The starting design is a nanobody that rests mainly on its CDR3 loop against the target, large ribosomal subunit protein eL33 from the DPANN group.

Target sequence: MKARIVSFRRSRRRQNTKQVILKVENVDSKDKTKDLIGKEMIWKSPSGKEIKGKVSNFHGNSGAVRVILSKGVPGQAIGEEVELK

Starting nanobody: DVQLVESGGGLVQPGGSLRLSCAASGRFSSDNSMGWFRQAPGKAREFVVAINGDYTPPDAVSLEGRFTISRDNAKNTVYLQINSLRPEDTAVYYCASSDGEEGFLIIDEEDVDYWGQGTLVTVSS

This is the structural model for those sequences.
Amino acid sequence: MKARIVSFRRSRRRQNTKQVILKVENVDSKDKTKDLIGKEMIWKSPSGKEIKGKVSNFHGNSGAVRVILSKGVPGQAIGEEVELK
Amino acid sequence: DVQLVESGGGLVQPGGSLRLSCAASGRFSSDNSMGWFRQAPGKAREFVVAINGDYTPPDAVSLEGRFTISRDNAKNTVYLQINSLRPEDTAVYYCASSDGEEGFLIIDEEDVDYWGQGTLVTVSS
């Protein structure tokens, strides 16, 4: 399924580029996110390297999810479409 | 303005268990991320486990589930249960907290706002 990286999570000190919010296509409520927990997100760098993450929890009540990544992604990843599988 | 006080460290035998406690006081919210880091002699401090609300990520020092975090909001206290202790678990264990956004997790040392003093866990026969 398709999703879009919307933002990084923030500590008081900085953005944490390992923690992102995804807006998932056709998922518009918190209840619909239950099946997404644990799904894998893959982001591909311009050089073709992959950074992987997993859906950790819902975010808000409108169908967004939180993802914890194995490595931080660059700021240019915001707005990019990714696949959840 | 947040104080974190760890307790429960000590000397244990390999294979044993310990429960560490971290009491938070001062200007503390149950929405804050809390977690545990540890530092073995001569090593960098490393992430162990964190909690925020109902979510806990896999522990960084093991994916085997030997480390379990829990929170008692009535007492503003988090606990670290350490099972099947091994000599390599010998370290000073630090409680940590962050004032980040709702749902933020303290998985990196750079994002920690408040540290406890540390409690020593020594594993020996």
């Amino acid at each position: 399924m398709k999703a879009r990286i919307v933002s990084f999570r923030r500590s008081r000190r900085r953005q944490n580029t390992k923690q992102v919010i995804l807006k998932v296509e056709n998922v518009d409520s918190k209840d619909k996110t239950k099946d997404l927990i644990g799904k894998e997100m893959i982001w591909k760098s311009p050089s073709g390297k992959e950074i992987k993450g997993k859906v950790s929890n819902f975010h808000g009540n409108s169908g967004a999810v939180r993802v914890i990544l194995s490595k931080g992604v660059p700021g240019q990843a915001i707005g990019e479409e990714v696949e959840l599988k | 303005d947040v104080q974190l006080v760890e307790s429960g460290g000590g000397l244990v035998q390999p294979g044993g268990s310990l429960r560490l406690s971290c009491a938070a006081s001062g200007r503390f919210s149950s929405d804050n991320s809390m977690g545990w880091f540890r530092q073995a002699p001569g090593k960098a401090r490393e992430f162990v486990v964190a909690i925020n609300g109902d979510y806990t990520p896999p522990d960084a020092v093991s994916l085997e589930g030997r480390f379990t975090i829990s929170r008692d909001n009535a007492k503003n206290t988090v606990y670290l249960q350490i099972n099947s202790l091994r000599p390599e678990d010998t370290a000073v264990y630090y409680c940590a907290s962050s004032d980040g956004e709702e749902g933020f997790l303290i998985i990196d040392e750079e994002d920690v706002d408040y540290w406890g003093q540390g409690t020593l866990v020594t594993v020996s026969s």

Numbering runs sequentially along each chain, not by an antibody scheme. CDR3 lies along a positively charged target loop that includes Arg9, Arg10, Arg12, Arg13, Arg14 and Lys18. The binder's Glu101, Asp108, Asp111 and Asp113 form salt bridges there, while its Phe104 and Ile107 pack against the loop and the target's nearby Gln19. From CDR2, the binder's Tyr55 touches target Ser56.

All structures and binding effects here are computed, and only experiments could confirm them. Each candidate carries mutations in the nanobody and is compared with the working design, the best one so far.

## Candidate 1

What happens when Asp113 in CDR3 is changed to Val?

Prediction: The candidate ranks worse. Asp113 packs on target Arg12 and forms a salt bridge with Arg13. Valine has no charge to offer either arginine, which probably explains the loss, though the calculation finds no reliable pose in which to check.

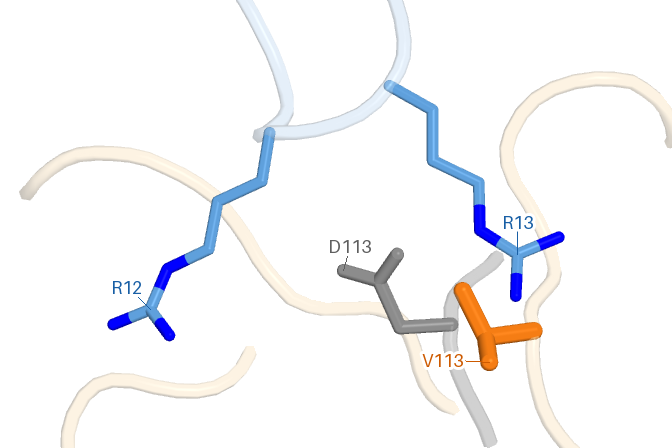
Asp113 to Val beside target Arg12 and Arg13, with the old side chain gray, the new one orange and target residues blue. Throughout, dashed lines are the polar contacts of just the one model drawn; the text counts only contacts that most of the models share.

## Candidate 2

How does Phe104 to Met, also in CDR3, fare?

Prediction: Computed binding goes down. The phenylalanine ring lies against target Arg9, Arg10, Ser11, Asn16 and Gln19. Methionine is hydrophobic too, but its flexible chain may be a poor substitute for a broad, flat face. The mutant's placement is uncertain.

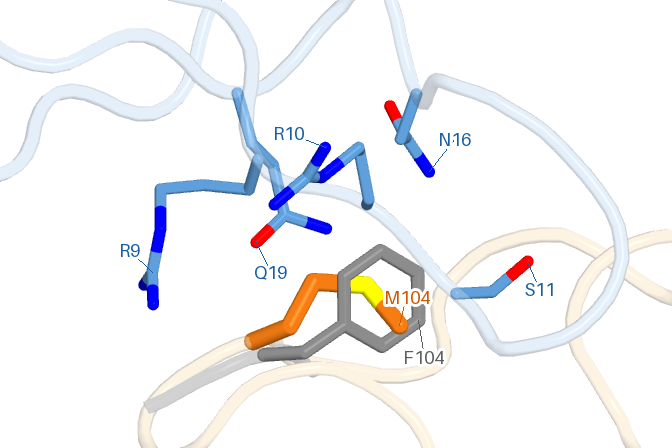
Phe104 to Met, with target Arg9, Arg10, Ser11, Asn16 and Gln19.

## Candidate 3

What follows from changing Pro58 to His in CDR2?

Prediction: The calculation favors it. Pro58 has no steady contact, whereas histidine packs on Ile68 in a target strand. Nearby, the binder's Asp54 gains a salt bridge with target Arg66, and its Thr56 a hydrogen bond to target Asn57, while its Tyr55 leaves target Ser56. Replacing the rigid proline may let CDR2 settle more closely against the strands. This becomes the working design.

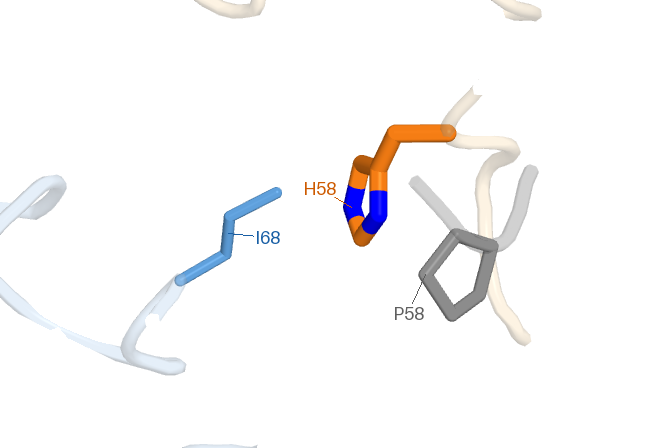
Pro58 to His near target Ile68, with the old binder laid onto the new pose.

## Candidate 4

What is the effect of Gly100 to Gln in CDR3?

Prediction: It ranks far worse. Gly100 only grazes target Arg10, Ser11 and Arg12, and the mutant has no dependable pose. There may be no room for a side chain here, or the loop may need a backbone shape that glycine adopts most easily.

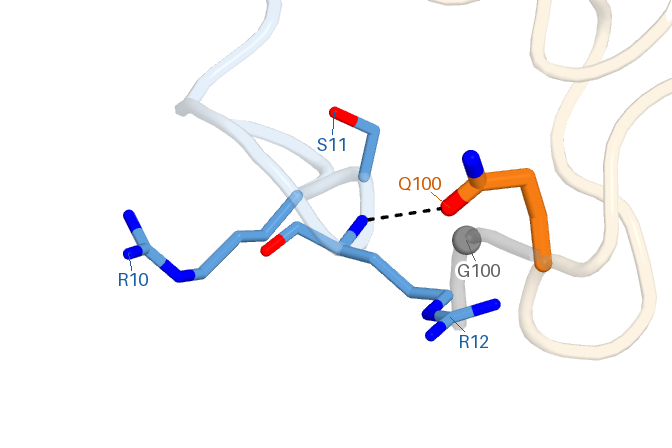
Gly100 to Gln, with target Arg10, Ser11 and Arg12.

## Candidate 5

Does Thr56 to Gln in CDR2 make a difference?

Prediction: Computed binding stays about level. Like threonine, glutamine hydrogen-bonds to target Asn57. It also packs on that residue and bonds to the backbone of target Ser56, but the extra contacts bring no clear gain, perhaps because a longer side chain costs more to hold still. The working design keeps Thr56.

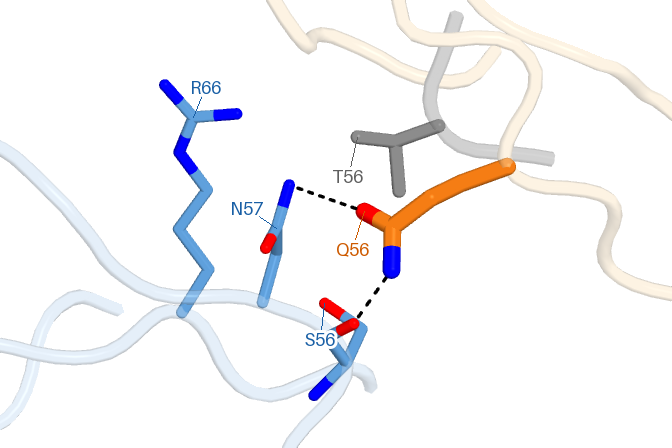
Thr56 to Gln, with target Ser56, Asn57 and Arg66.

## Candidate 6

What does Asp108 to Tyr do in CDR3?

Prediction: The candidate underperforms by a wide margin in silico. Asp108 forms salt bridges with target Arg14 and Lys18 and a hydrogen bond with Asn16. A bulky, neutral ring is unlikely to replace a compact carboxylate among these partners, and no convincing pose emerges.

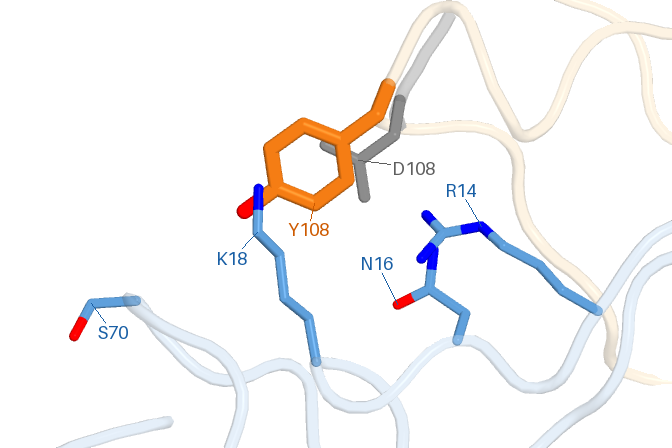
Asp108 to Tyr, laid onto the earlier design's pose, with target Arg14, Asn16, Lys18 and Ser70.

## Candidate 7

How does the design respond to Leu105 to Ala in CDR3?

Prediction: The mutation is disfavored by the calculation. In the working design, Leu105 packs on target Ile68 and hydrogen-bonds through its backbone to target Gln19. Alanine keeps the bond but no longer reaches Ile68, and the binder's Ile107 stops packing on Gln19. A new hydrogen bond from the binder's Asp54 to target Asn57 apparently cannot offset the lost packing.

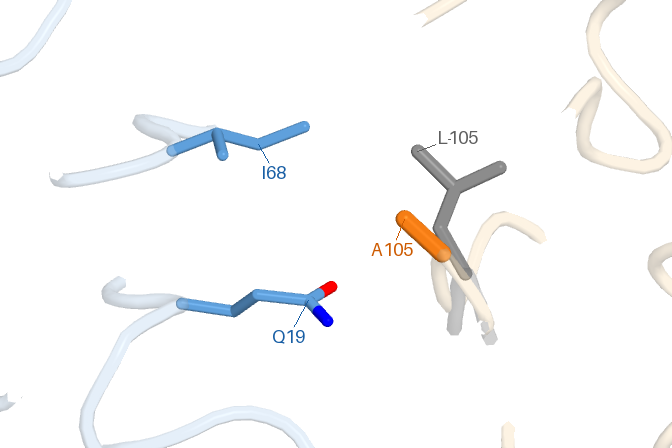
Leu105 to Ala, with target Gln19 and Ile68.

## Candidate 8

What comes of combining Asp54 to Pro in CDR2 with Phe104 to Leu in CDR3?

Prediction: Computed binding falls sharply. Proline gives up the salt bridge with target Arg66, and leucine touches only target Ser11 of the patch the ring covers. The binder's Thr56, His58 and Ile107 also lose contacts, although its Asp59 gains a hydrogen bond to target Asn57. Both loops are disturbed, and the loss cannot be assigned to one mutation.

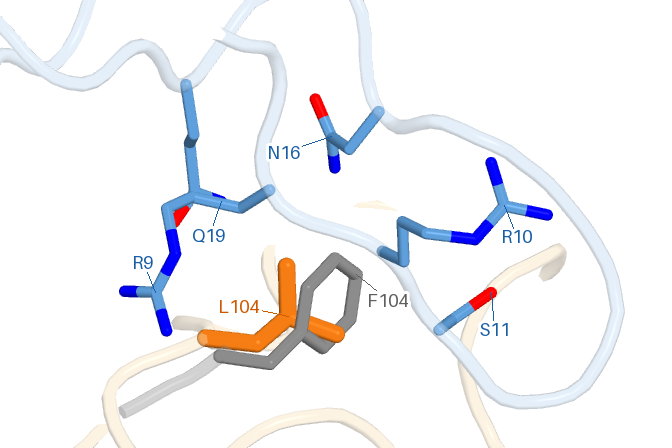
Phe104 to Leu, with target Arg9, Arg10, Ser11, Asn16 and Gln19.

## Candidate 9

Where does His58 to Arg, together with Asp113 to Trp, leave the design?

Prediction: It ranks much worse, with no trustworthy pose. Arginine brings a positive charge to the position that packs on hydrophobic target Ile68, and tryptophan removes the acid paired with target Arg13. Either could be responsible.

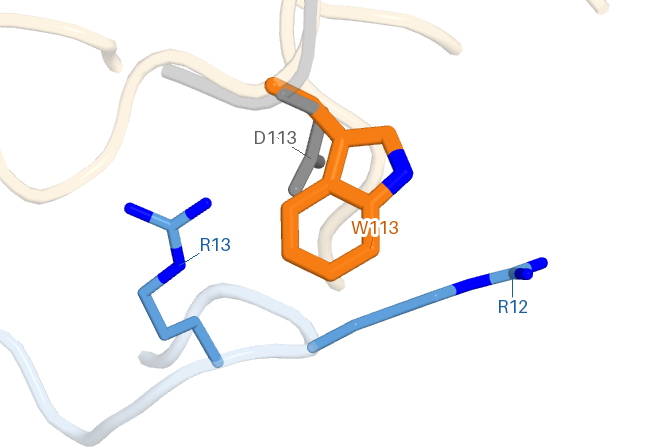
Asp113 to Trp, with target Arg12 and Arg13.

## Candidate 10

What about Asp113 to Gly?

Prediction: The calculation strongly disfavors it. Glycine loses the contacts with target Arg12 and Arg13, and the binder's neighboring Val112 loses its backbone hydrogen bond to Arg13. Farther off, the binder's Asp54 trades its salt bridge with target Arg66 for a hydrogen bond to Asn57. Since small, branched and bulky neutral replacements all accompany losses at 113, the charge seems to be what matters.

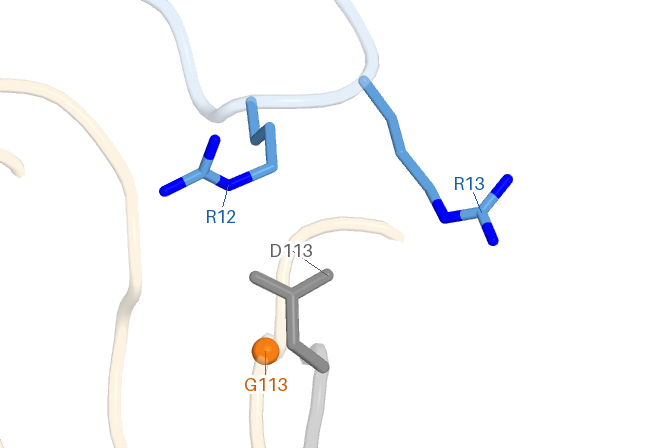
Asp113 to Gly, with target Arg12 and Arg13.

## Candidate 11

How do Phe104 to Thr and Ile107 to Leu perform together in CDR3?

Prediction: The pair underperforms badly in silico, and its position on the target is unresolved. Threonine is much smaller than the ring it replaces, while leucine reshapes the side chain that packs on target Lys18 and Gln19. The result fits the other losses at 104, but the effect of Leu107 alone is unknown.

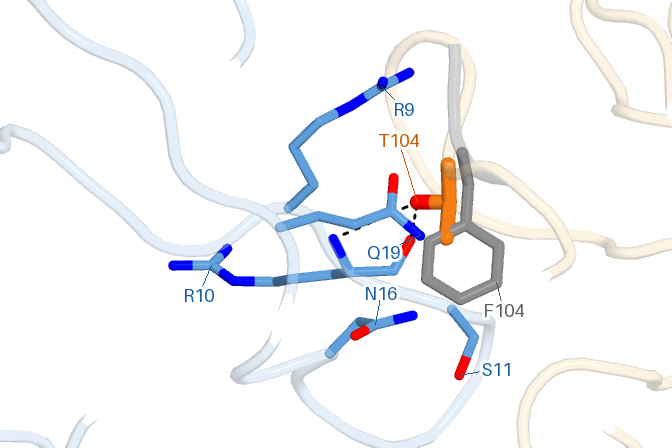
Phe104 to Thr, with target Arg9, Arg10, Ser11, Asn16 and Gln19.

## Candidate 12

What results from Gly100 to Lys plus Leu105 to Lys?

Prediction: Computed binding drops steeply, and no pose is reliable. One lysine adds bulk where glycine skirts target Arg10, Ser11 and Arg12, and the other replaces the leucine against target Ile68. Both add positive charge near an already basic surface. Crowding, lost packing and repulsion are all plausible causes.

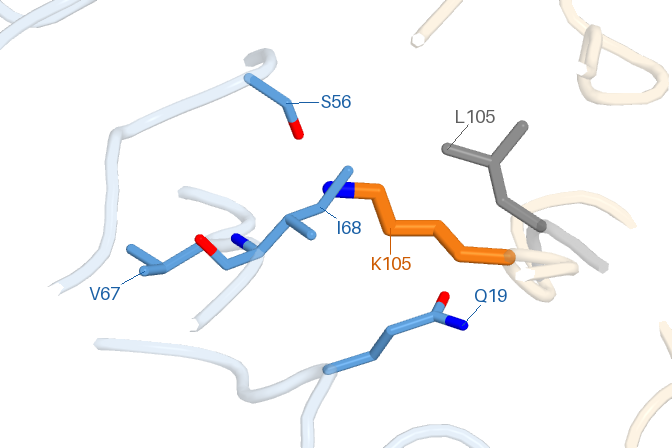
Leu105 to Lys, laid onto the earlier design's pose, with target Gln19, Ser56, Val67 and Ile68.

## Candidate 13

What is the result of Asp31 to Ser in CDR1 with Pro57 to Leu in CDR2?

Prediction: This candidate outperforms the working design in silico and takes its place. Neither position touches the target steadily before or after, so contacts do not explain the gain. A change in loop shape is possible, but neither mutation can be credited alone.

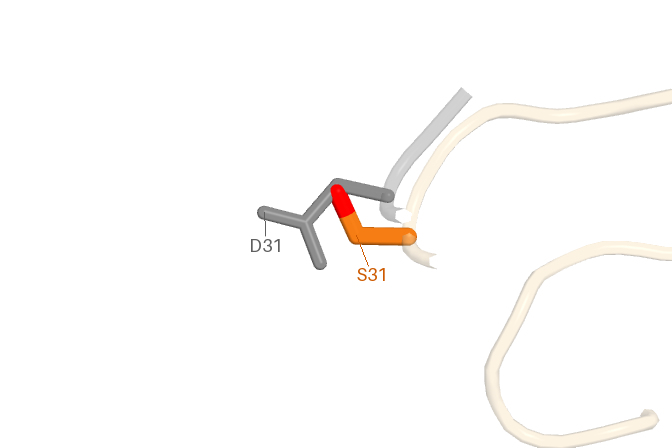
Asp31 to Ser, with no target residue close enough to be drawn.

## Candidate 14

How does Thr56 to Arg fare alongside Phe104 to Met?

Prediction: The combination ranks far worse. Thr56 now packs on target Ser56 as well as bonding to Asn57, and arginine would put a long, positive side chain there, near target Arg66. Met104 has already been disfavored alone. Without a credible pose or a separate test, the arginine's share is unclear.

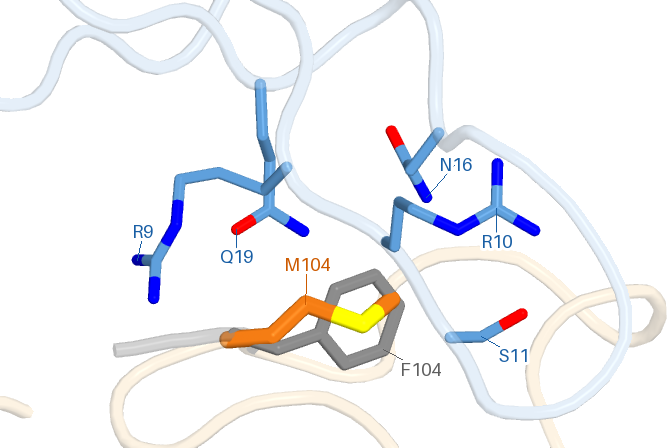
Phe104 to Met, with target Arg9, Arg10, Ser11, Asn16 and Gln19.

## Candidate 15

What happens with Thr56 to Trp and Phe104 to Trp?

Prediction: The pair is heavily disfavored by the calculation, which cannot place it with confidence. Tryptophan keeps 104 aromatic but may overfill the space beside the target loop, and at 56 it may crowd target Ser56 and Asn57. The two effects cannot be separated.

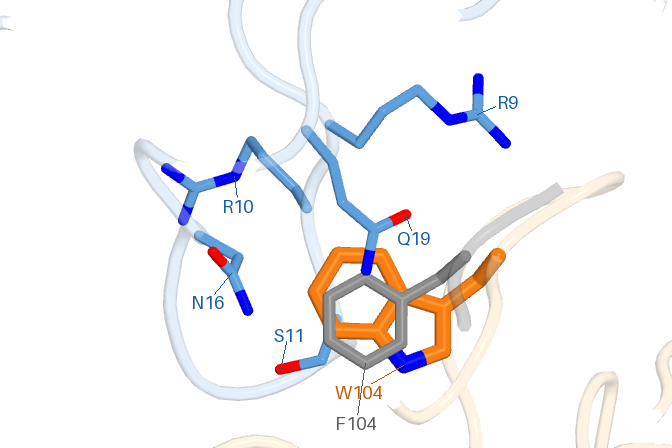
Phe104 to Trp, with target Arg9, Arg10, Ser11, Asn16 and Gln19.

## Candidate 16

What does Thr56 to Tyr do by itself?

Prediction: Computed binding goes down a long way. Tyrosine still packs on target Ser56 but loses the hydrogen bond to Asn57. Glutamine keeps that bond and is tolerated, which suggests this position needs a polar group well placed for Asn57.

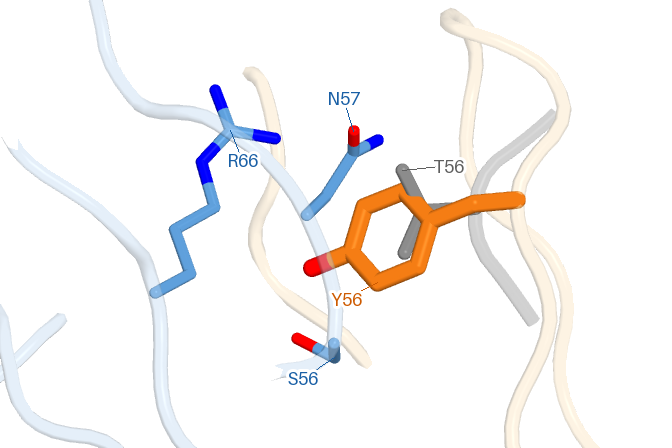
Thr56 to Tyr, with target Ser56, Asn57 and Arg66.

## Candidate 17

How does Gly53 to Arg in CDR2 turn out?

Prediction: It ranks better and becomes the working design. Neither glycine nor arginine makes steady contact with the target. However, target Arg66 gains a hydrogen bond from the binder's Thr56 and a salt bridge with its Glu102. The benefit therefore looks indirect, perhaps through steadier positioning of the loops.

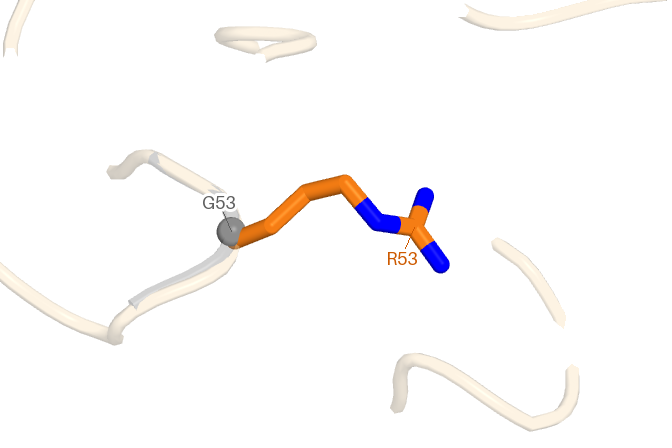
Gly53 to Arg, with no target residue close enough to be drawn.

## Candidate 18

What does Asp108 to Tyr do in the current working design?

Prediction: Once again it underperforms severely in silico, without a settled pose. Asp108 still pairs with target Arg14 and Lys18 and bonds to Asn16. The intervening mutations in CDR1 and CDR2 appear to leave that requirement intact.

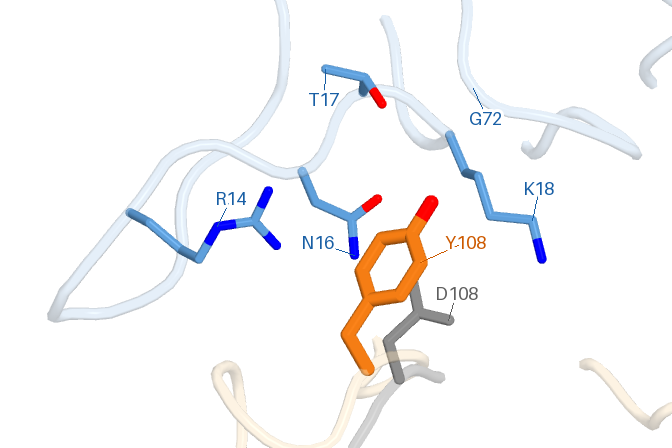
Asp108 to Tyr, with target Arg14, Asn16, Thr17, Lys18 and Gly72.

## Candidate 19

What follows from Asp99 to Pro in CDR3?

Prediction: The candidate ranks far worse. Asp99 packs on target Arg12 and by now also forms a salt bridge with it, while proline keeps only the packing. The binder's Thr56 also loses its packing on target Asn57 and its hydrogen bond to Arg66. The missing charge and a stiffer backbone may both contribute.

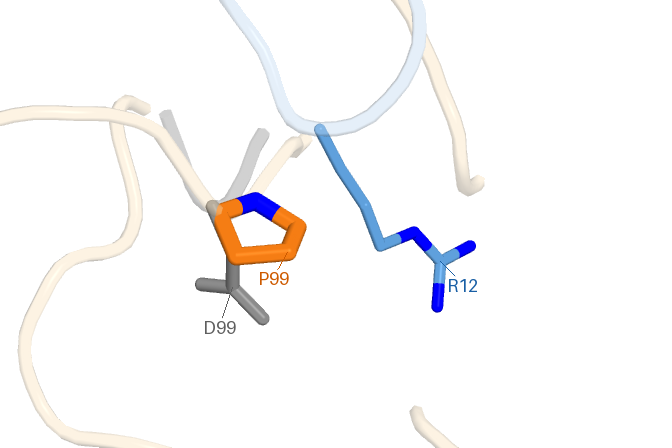
Asp99 to Pro, with target Arg12.

## The final design

The best design overall is candidate 17, which carries Asp31 to Ser, Gly53 to Arg, Pro57 to Leu and Pro58 to His. Its computed binding ranks far better than the starting design's, and its interface is predicted with confidence.

Final nanobody: DVQLVESGGGLVQPGGSLRLSCAASGRFSSSNSMGWFRQAPGKAREFVVAINRDYTLHDAVSLEGRFTISRDNAKNTVYLQINSLRPEDTAVYYCASSDGEEGFLIIDEEDVDYWGQGTLVTVSS

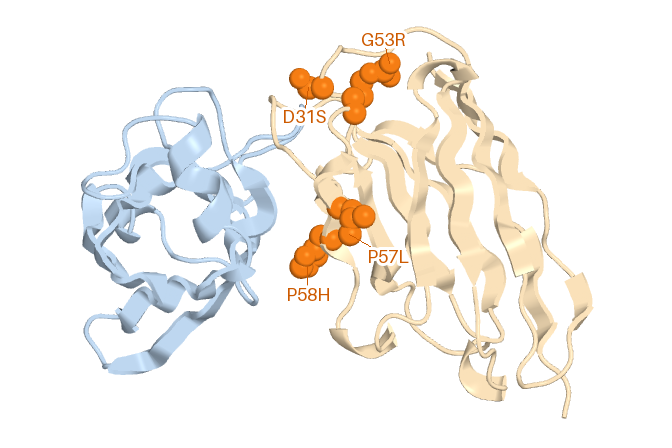
The final complex, with the target pale blue, the binder pale orange and the side chains that differ from the start as orange spheres.

## What this target wants

The predictions favor an acidic CDR3 along the target's basic loop: Asp99 for target Arg12, Asp108 for target Arg14 and Lys18, and Asp113 for target Arg13. The binder's Glu101, Glu102, Glu110 and Asp111 add salt bridges in the model, though none is tested by mutation. Among these acids, the calculation prefers glycine at 100, phenylalanine's flat ring at 104 and leucine over alanine at 105. The binder's Ile107 packs on target Lys18 and Gln19.

Against the target's strands, the predictions favor His58 on target Ile68 and a hydrogen-bonding threonine or glutamine at 56 for target Asn57, with the binder's Asp54 paired to target Arg66. Every computed gain involves CDR2, at positions that had no steady contact beforehand, so such positions are worth exploring.

The changes to avoid, by these calculations, are neutralizing the acids at 99, 108 or 113, adding bulk at 100, replacing Phe104, shortening Leu105 and putting a large ring at 56.